# Side-chain substitutions in a minibinder against a polyketide cyclase

A protein surface made of exposed nonpolar side chains and glycine-containing loops poses an awkward chemical problem. A partner has to cover the greasy groups, fit against bare backbone and accommodate the charges around the edge. The site studied here, on a polyketide cyclase from Intrasporangiaceae (possibly one domain of the full protein), had all of these features. Every structure and outcome below was computed from modelled interfaces, and none was measured.

Target sequence: MITLAQFRTDVPVTPADLYARWADVDTHPQWSTDLAWTRLDEPVRLGARGKLKPKGGPTSRFEVTELVEGRTFADTTMLPGARLTFRHHAEPTDSGARVEVTVTVSGPLSGLWARILGPAATRDGVENDLARLVALISEDADTEVAR

Starting 79-residue minibinder: SKEENEEDFKKIFEFFKEVVEEMEKEENAENAKKMYKYAKKLYDLLIELAEDKGVDVSEYEEEMKKYYNKMKELAKKYN

Backbone model:
């Protein structure tokens, strides 16, 4: 198993708000710019399966591999000879949440996929995605208050 | 091992062909350019397995050339 990216950051939104967006899989392209579309084939649950289409790659199958309400969401994408996991975790803080994002690749061809995917590009992508998600959540909160 | 490298080659070659076929269907120019970059990385890896790891690719050479040429032609449409 190879870690492509791992980082922690404090954000001014709650773990519940983050989890709600992570678990709402069909809406991931609203904040994850590398995705053209994502969908679950069934309601979200541990082991739920779906498909995703990256803008720069072919349609792939995935599964929900970790699910702890209000805290953790992980999905695992099937690659030839490997599995690519995006794990999102949030803990409450006085001003919002501390988020940990971990991206790993496992399986016989994991070393190959680590070279193709690239650790620096992977980290930049997930950091940018988290920043966009936080902005989206904050915009919804601002709209709700202005009503 | 040589057997492991041959199996790796086959898996990557099938995936490379899939990416090129998706690129052909892609209507968005920016997305097609991303697919080209991805396909090129896969192709460079196929060459590495053939040249640096000693994989005999003679039975795949004609199909490799076909898909490489298709990839390059598709890329010209978006440049």

The binder met the target with two helices. On its first helix, D8 and I12 rested on target L109 and L112, respectively. F15 lay among target P58, P80 and W113, while E18, V19 and E22 also touched P58. On the second helix, N31, M35 and Y38 followed the target loop from K55 to G57, with Y38 also reaching target W113 and I116. Binder K41 hydrogen-bonded to the backbone of target I116, L45 leaned on target L112, and E48 formed a salt bridge with target R115.

Each variant was compared with the parent sequence, meaning the best design up to that point. All substitutions were in the binder.

## Variant 1: M35Y

When M35Y was made, the binder was predicted to bind the target worse. In the parent, M35 on the second helix lay against target G56. Glycine has no side chain, so this was a close approach to the loop's backbone. The tyrosine variant could not be placed reliably on the target, leaving no new contacts to inspect. A rigid ring may have fitted this spot less easily than flexible methionine. The starting sequence remained the parent.

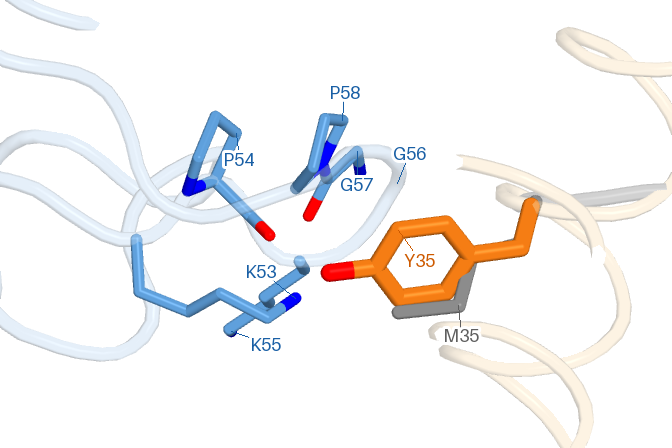
M35Y laid onto the earlier design's pose near target K55, G56 and G57, with the old side chain gray, the new one orange and target residues blue. Each close-up shows one of several predicted models, with close polar atoms joined by dashes; the text follows the consensus of the predictions, so the two can differ.

## Variant 2: K41R

K41R, applied to this binder, yielded a much tighter predicted binder. Lysine at this second-helix position had donated a hydrogen bond to the backbone of target I116. Arginine preserved the bond and also lay against that residue, plausibly because its flat guanidinium group offers more surface along with its hydrogen-bond donors. Elsewhere, binder I12 picked up target L109, and binder E22 gained a hydrogen bond to the backbone of target T59. K41R was carried forward.

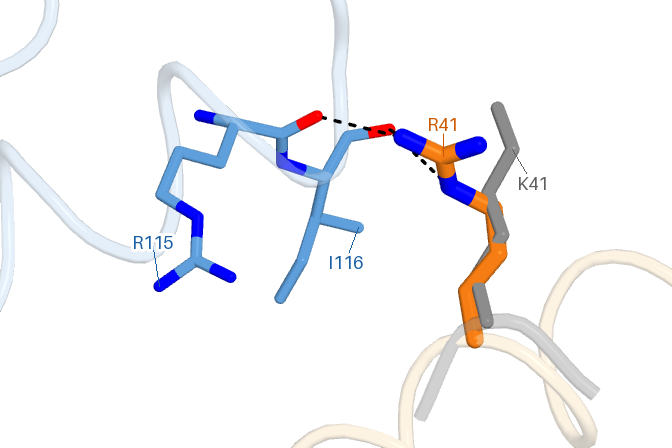
K41R beside target R115 and I116.

## Variant 3: N31I

Note on N31I: predicted binding went down sharply. N31, early in the second helix, had rested against target K55. With isoleucine there, modelling gave no dependable arrangement of the complex. A small polar amide may have suited the neighborhood of a charged lysine better than a branched hydrocarbon did. The substitution was dropped.

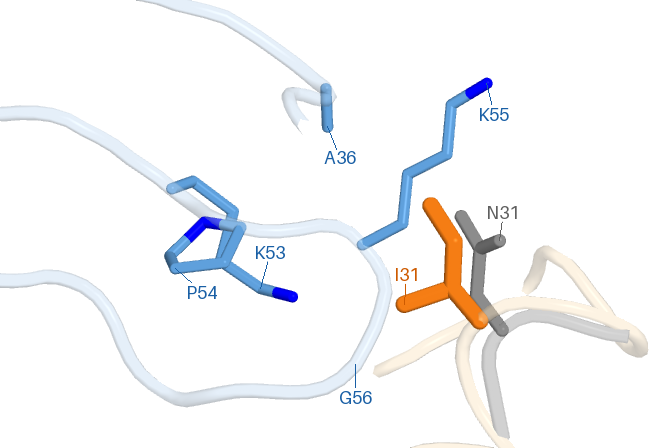
N31I laid onto the earlier design's pose near target K53, P54, K55 and G56.

## Variant 4: M35Y

Carrying M35Y, this time alongside R41, the binder was expected to attach far less firmly. The parent's methionine now covered both G56 and G57 of the target, and tyrosine again left the binding geometry uncertain. The same direction of change in two backgrounds supported the inference that the ring fitted this loop poorly. M35 stayed.

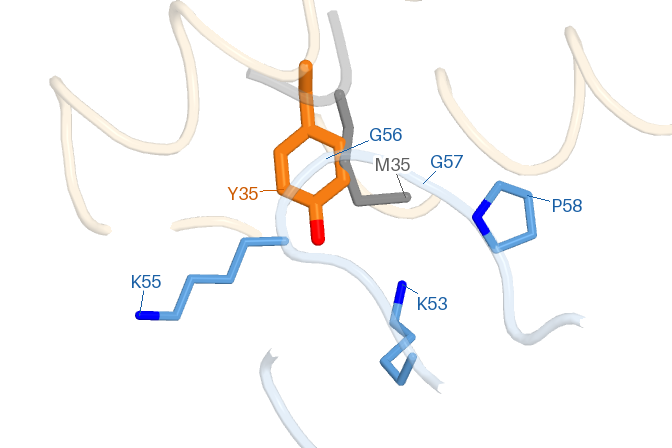
M35Y beside target K55, G56, G57 and P58.

## Variant 5: F15L

For the F15L variant, the modelled interface bound far worse. F15 projected from the first helix toward target P58, P80 and W113. Proline and tryptophan rings both make good partners for an aromatic face, which the smaller leucine lacks. Losing that face was a plausible cause, although no trustworthy complex emerged to show it. The parent was unchanged.

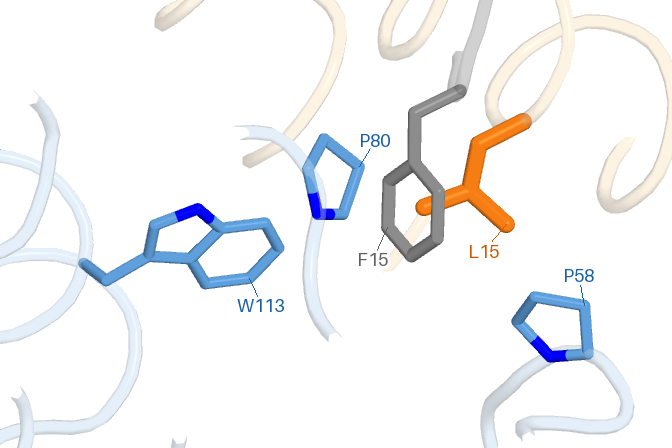
F15L among target P58, P80 and W113.

## Variant 6: F15L and V19T

When F15L and V19T were made together, the binder was predicted to bind worse. L15 still reached target P58, P80 and W113. One helical turn away, T19 touched target P58 as valine had, though with a hydroxyl in place of a methyl group. Binder I12 lost target L109. Touching the same residues apparently did not guarantee an equally good fit. The contacts did not explain why the pair cost less than F15L alone, and neither substitution was kept.

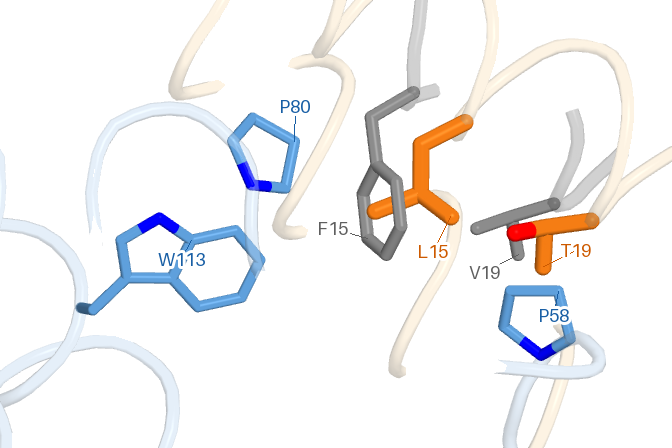
F15L and V19T with target P58, P80 and W113.

## Variant 7: M35K

M35K, applied to the parent sequence, yielded a looser predicted binder. Where methionine had covered target G56 and G57, lysine kept G56 and hydrogen-bonded to the backbone of target K55, but it also brought a positive charge close to target K53.

The first helix's contacts shifted too. Binder D8 and K11 met target P80, and D8 hydrogen-bonded to the backbone of target G81. Meanwhile, binder I12 lost target L109, and E22 lost both target P58 and its bond to the T59 backbone. Charge repulsion and these losses probably outweighed the new hydrogen bonds. Methionine was retained.

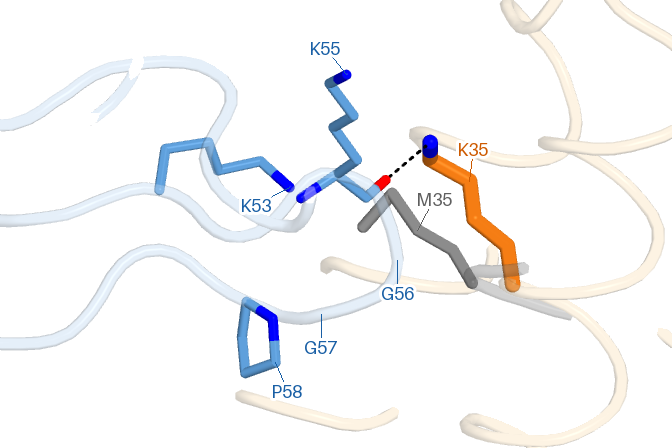
M35K near target K53, K55, G56 and G57.

## Variant 8: L45A

Note on L45A: predicted binding went up. L45 on the second helix had faced target L112 and I116, and alanine touched both despite its smaller size. Binder I12 gained a contact with target W113, and L42 gained one with target I116. Trimming the side chain may have let the binder settle closer to the target helix, and alanine is also a good helix former. L45A joined K41R in the parent sequence.

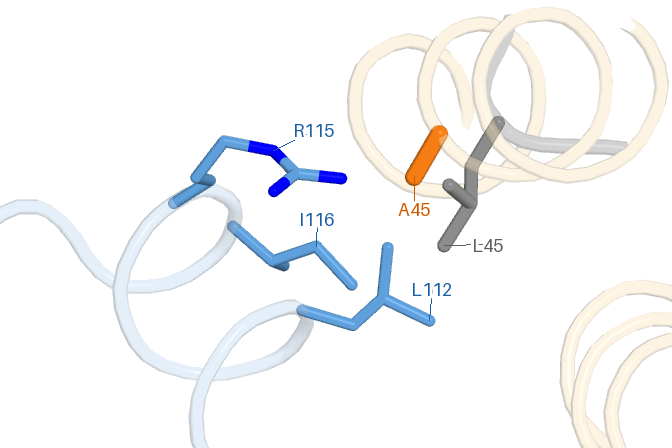
L45A facing target L112, R115 and I116.

## Variant 9: N31E and L42D

Carrying N31E and L42D, the binder was expected to attach much less firmly. In the parent, N31 adjoined target K55, and L42 lay on target W113 and I116. The variant had no reliable bound structure. Pressing an aspartate against those nonpolar residues would mean stripping water from a charge with nothing to compensate, which made L42D a reasonable suspect. Its effect could not be separated from that of N31E, and both were discarded.

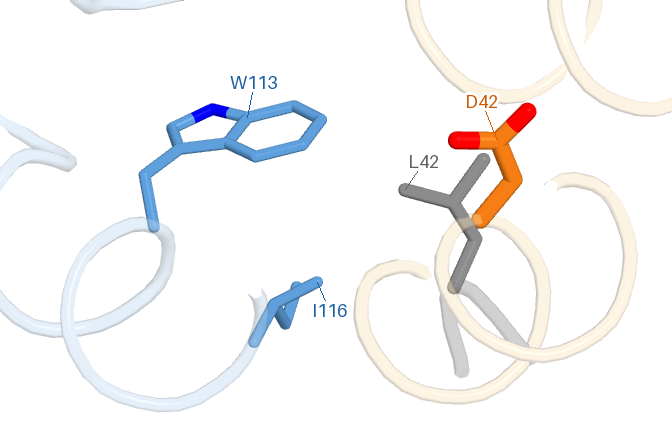
L42D beside target W113 and I116.

## Variant 10: K11Y and E22L

For the variant with K11Y and E22L, the modelled interface bound far worse. On the first helix, K11 had only grazed target P80. E22 had been more involved, lying against target P58 and T59 and hydrogen-bonding to both the backbone and side chain of T59. Leucine's side chain cannot make such bonds, but the bulky tyrosine could also have contributed, and the complex was too uncertain to settle the matter. The parent stood.

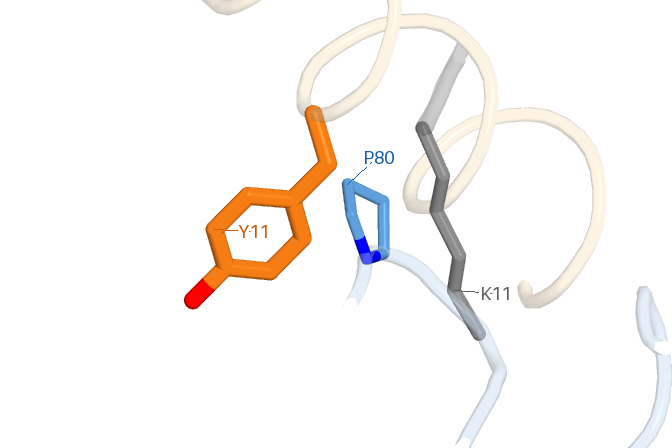
K11Y near target P80.

## Variant 11: R41Y

When R41Y was made, the binder was predicted to bind far worse. In the model of the current parent, R41 only brushed target I116 and L117, whereas tyrosine lay directly on target R115 and I116. However, binder I12 lost target W113, and both L42 and A45 lost target I116. The ring may have propped the helices apart, buying local contact at the expense of its neighbors. R41 was kept.

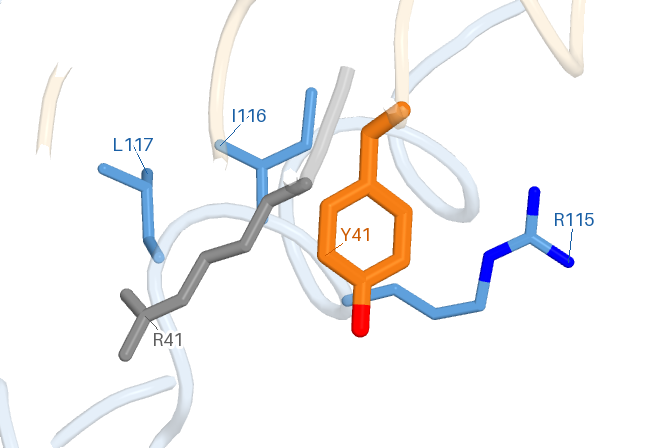
R41Y near target R115, I116 and L117.

## Variant 12: R41I

R41I, applied to the same parent, yielded a much looser predicted binder. Arginine's light contact with target I116 and L117 gave way to a complex that could not be modelled with confidence. That light contact alone did not explain so large a loss. Together, the residues tried at position 41 suggested a preference for a long, flexible hydrogen-bond donor over a ring or a branched hydrocarbon. The substitution was not adopted.

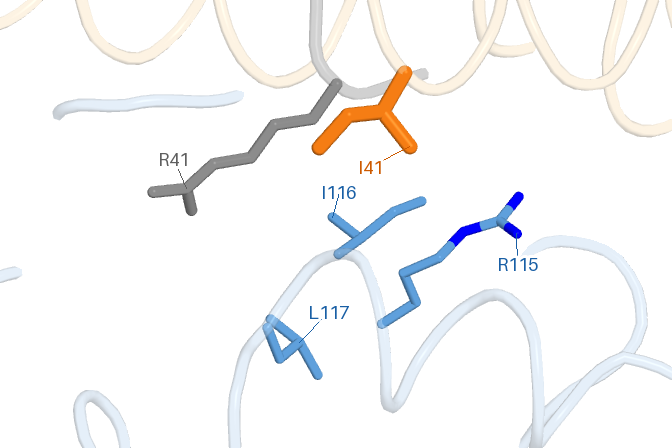
R41I near target R115, I116 and L117.

## Variant 13: Y38F and L42Q

Note on Y38F with L42Q: predicted binding went up. In this parent, Y38 touched target P58, while phenylalanine spanned P58, W113 and I116. One turn along the second helix, Q42 maintained leucine's contacts with target W113 and I116. Binder F15 also gained target L79, R41 gained P119, and L49 gained L112.

Removing the hydroxyl may have let the ring sit deeper in a nonpolar setting. Glutamine, being longer than aspartate and uncharged, could plausibly offer its methylenes to the target while keeping its amide near water. Neither substitution was tested alone, so the gain belonged to the pair, and both entered the parent sequence.

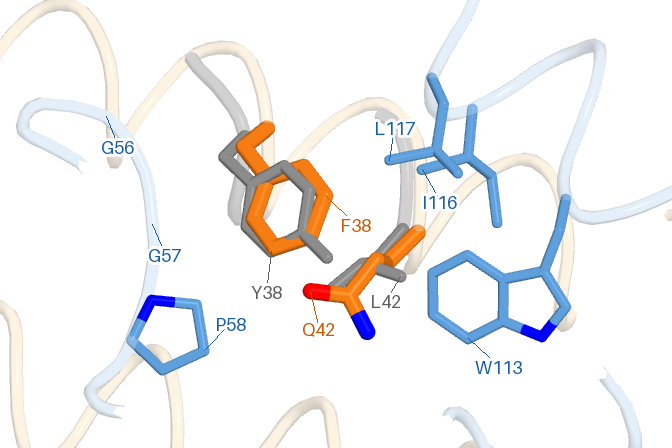
Y38F and L42Q with target P58, W113 and I116.

## Variant 14: F15E and M35D

Carrying F15E and M35D, the binder was expected to attach far less firmly. E15 held on to target P58 and P80 but gave up the phenylalanine's contacts with L79 and W113. D35 hardly reached target G56 and no longer covered G57. Binder K11 gained target P80 and E48 gained L112, but I12 lost L109, and E22 lost P58 and its bond to the T59 backbone. Both substitutions traded nonpolar surface for a carboxylate, so either could have contributed. Neither was carried forward.

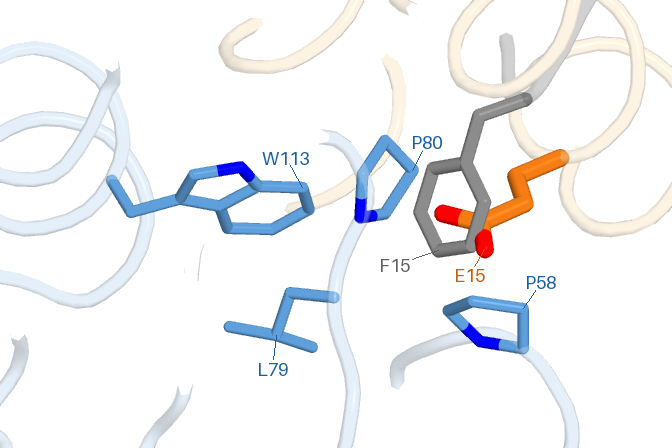
F15E among target P58, L79, P80 and W113.

## Variant 15: D8Y

For the D8Y variant, the modelled interface bound worse. D8, near the start of the first helix, had touched target L109. Tyrosine kept that contact and extended to target P80 and G81. The contacts did not account for the decline, and the wider footprint brought no predicted benefit. D8 remained.

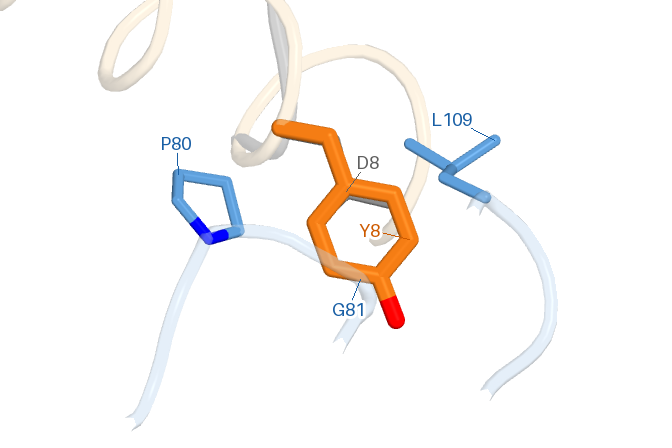
D8Y near target P80, G81 and L109, with the old binder laid onto the new pose.

## Variant 16: K11Q and E22D

When K11Q and E22D were made, the binder was predicted to bind worse. Q11, like the lysine before it, stayed peripheral, skimming target P80 and G81. D22 preserved the contact with target P58 and the bond to the T59 backbone, but no longer lay against T59 or bonded to its side chain. Aspartate is one methylene shorter than glutamate and may simply have lacked the reach, although K11Q could not be excluded as a cause. The parent was retained.

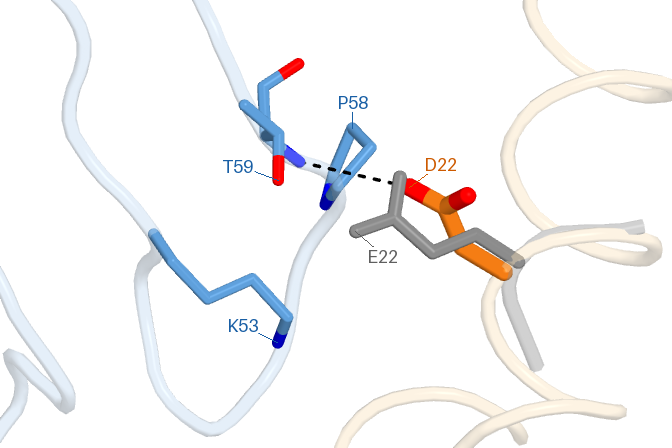
E22D near target K53, P58 and T59.

## Variant 17: E48A

E48A, applied to the parent sequence, yielded a binder predicted to be about equivalent to it. The salt bridge from this second-helix glutamate to target R115 disappeared, and alanine found no consistent partner. Binder F15 also lost target L79. Salt bridges at an interface's edge often contribute little because water solvates both charges well, which may have applied here. With no predicted gain, E48 stayed.

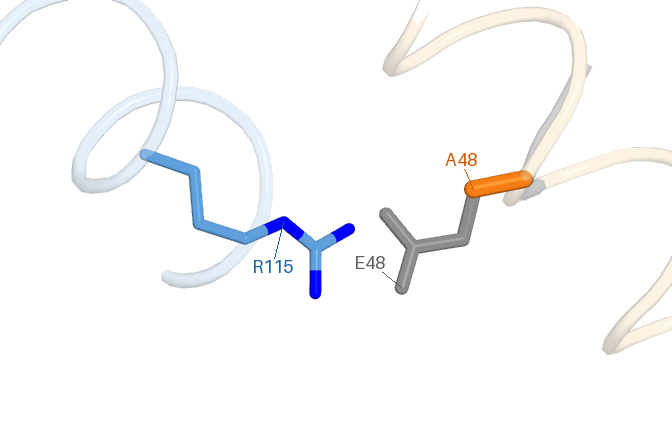
E48A opposite target R115.

## The resulting design

The best design was variant 13, which combined Y38F, K41R, L42Q and L45A, all on the second helix. Its interface was modelled with confidence, and it was predicted to bind far better than the starting design.

Final sequence: SKEENEEDFKKIFEFFKEVVEEMEKEENAENAKKMYKFAKRQYDALIELAEDKGVDVSEYEEEMKKYYNKMKELAKKYN

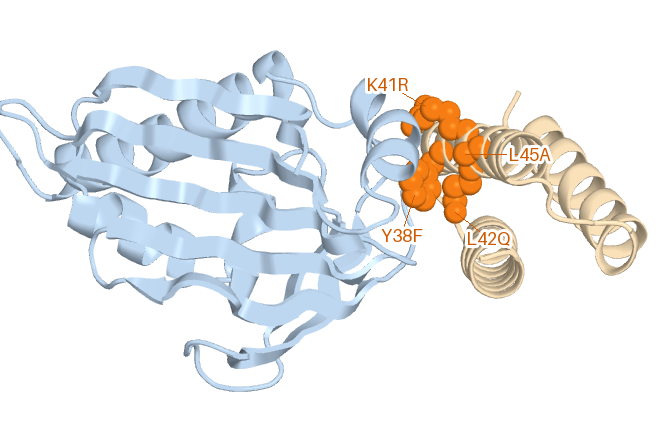
The whole final complex, with the target pale blue, the binder pale orange and the side chains that differ from the start shown as orange spheres.

## What the predictions favored at this site

The predictions favored a nonpolar center, with binder F15 against target P58, L79, P80 and W113, and F38 against P58, W113 and I116. Binder I12 and V19 flanked these rings. Facing the target helix, the preferred side chains were arginine at position 41, able to hydrogen-bond to the I116 backbone, and a small alanine at 45. Neutral glutamine served at 42, though it was tested only together with F38.

Along the target loop, the predictions favored flexible, uncharged methionine at 35 over the glycines, asparagine at 31 beside K55, and glutamate at 22 to reach T59, the last inferred only from paired substitutions. Binder E26 also formed a salt bridge with target K53 in the final model but was never varied, while the bridge from E48 to target R115 appeared dispensable.

The substitutions to avoid, on these predictions, were tyrosine at 8, 35 or 41, isoleucine at 31 or 41, leucine at 15, and lysine at 35 near target K53. Carboxylates at 15, 35 and 42 were suspect as well, although each came with a second change. Overall, the models favored close nonpolar fit in the center and polar groups with enough reach at the edges over added bulk.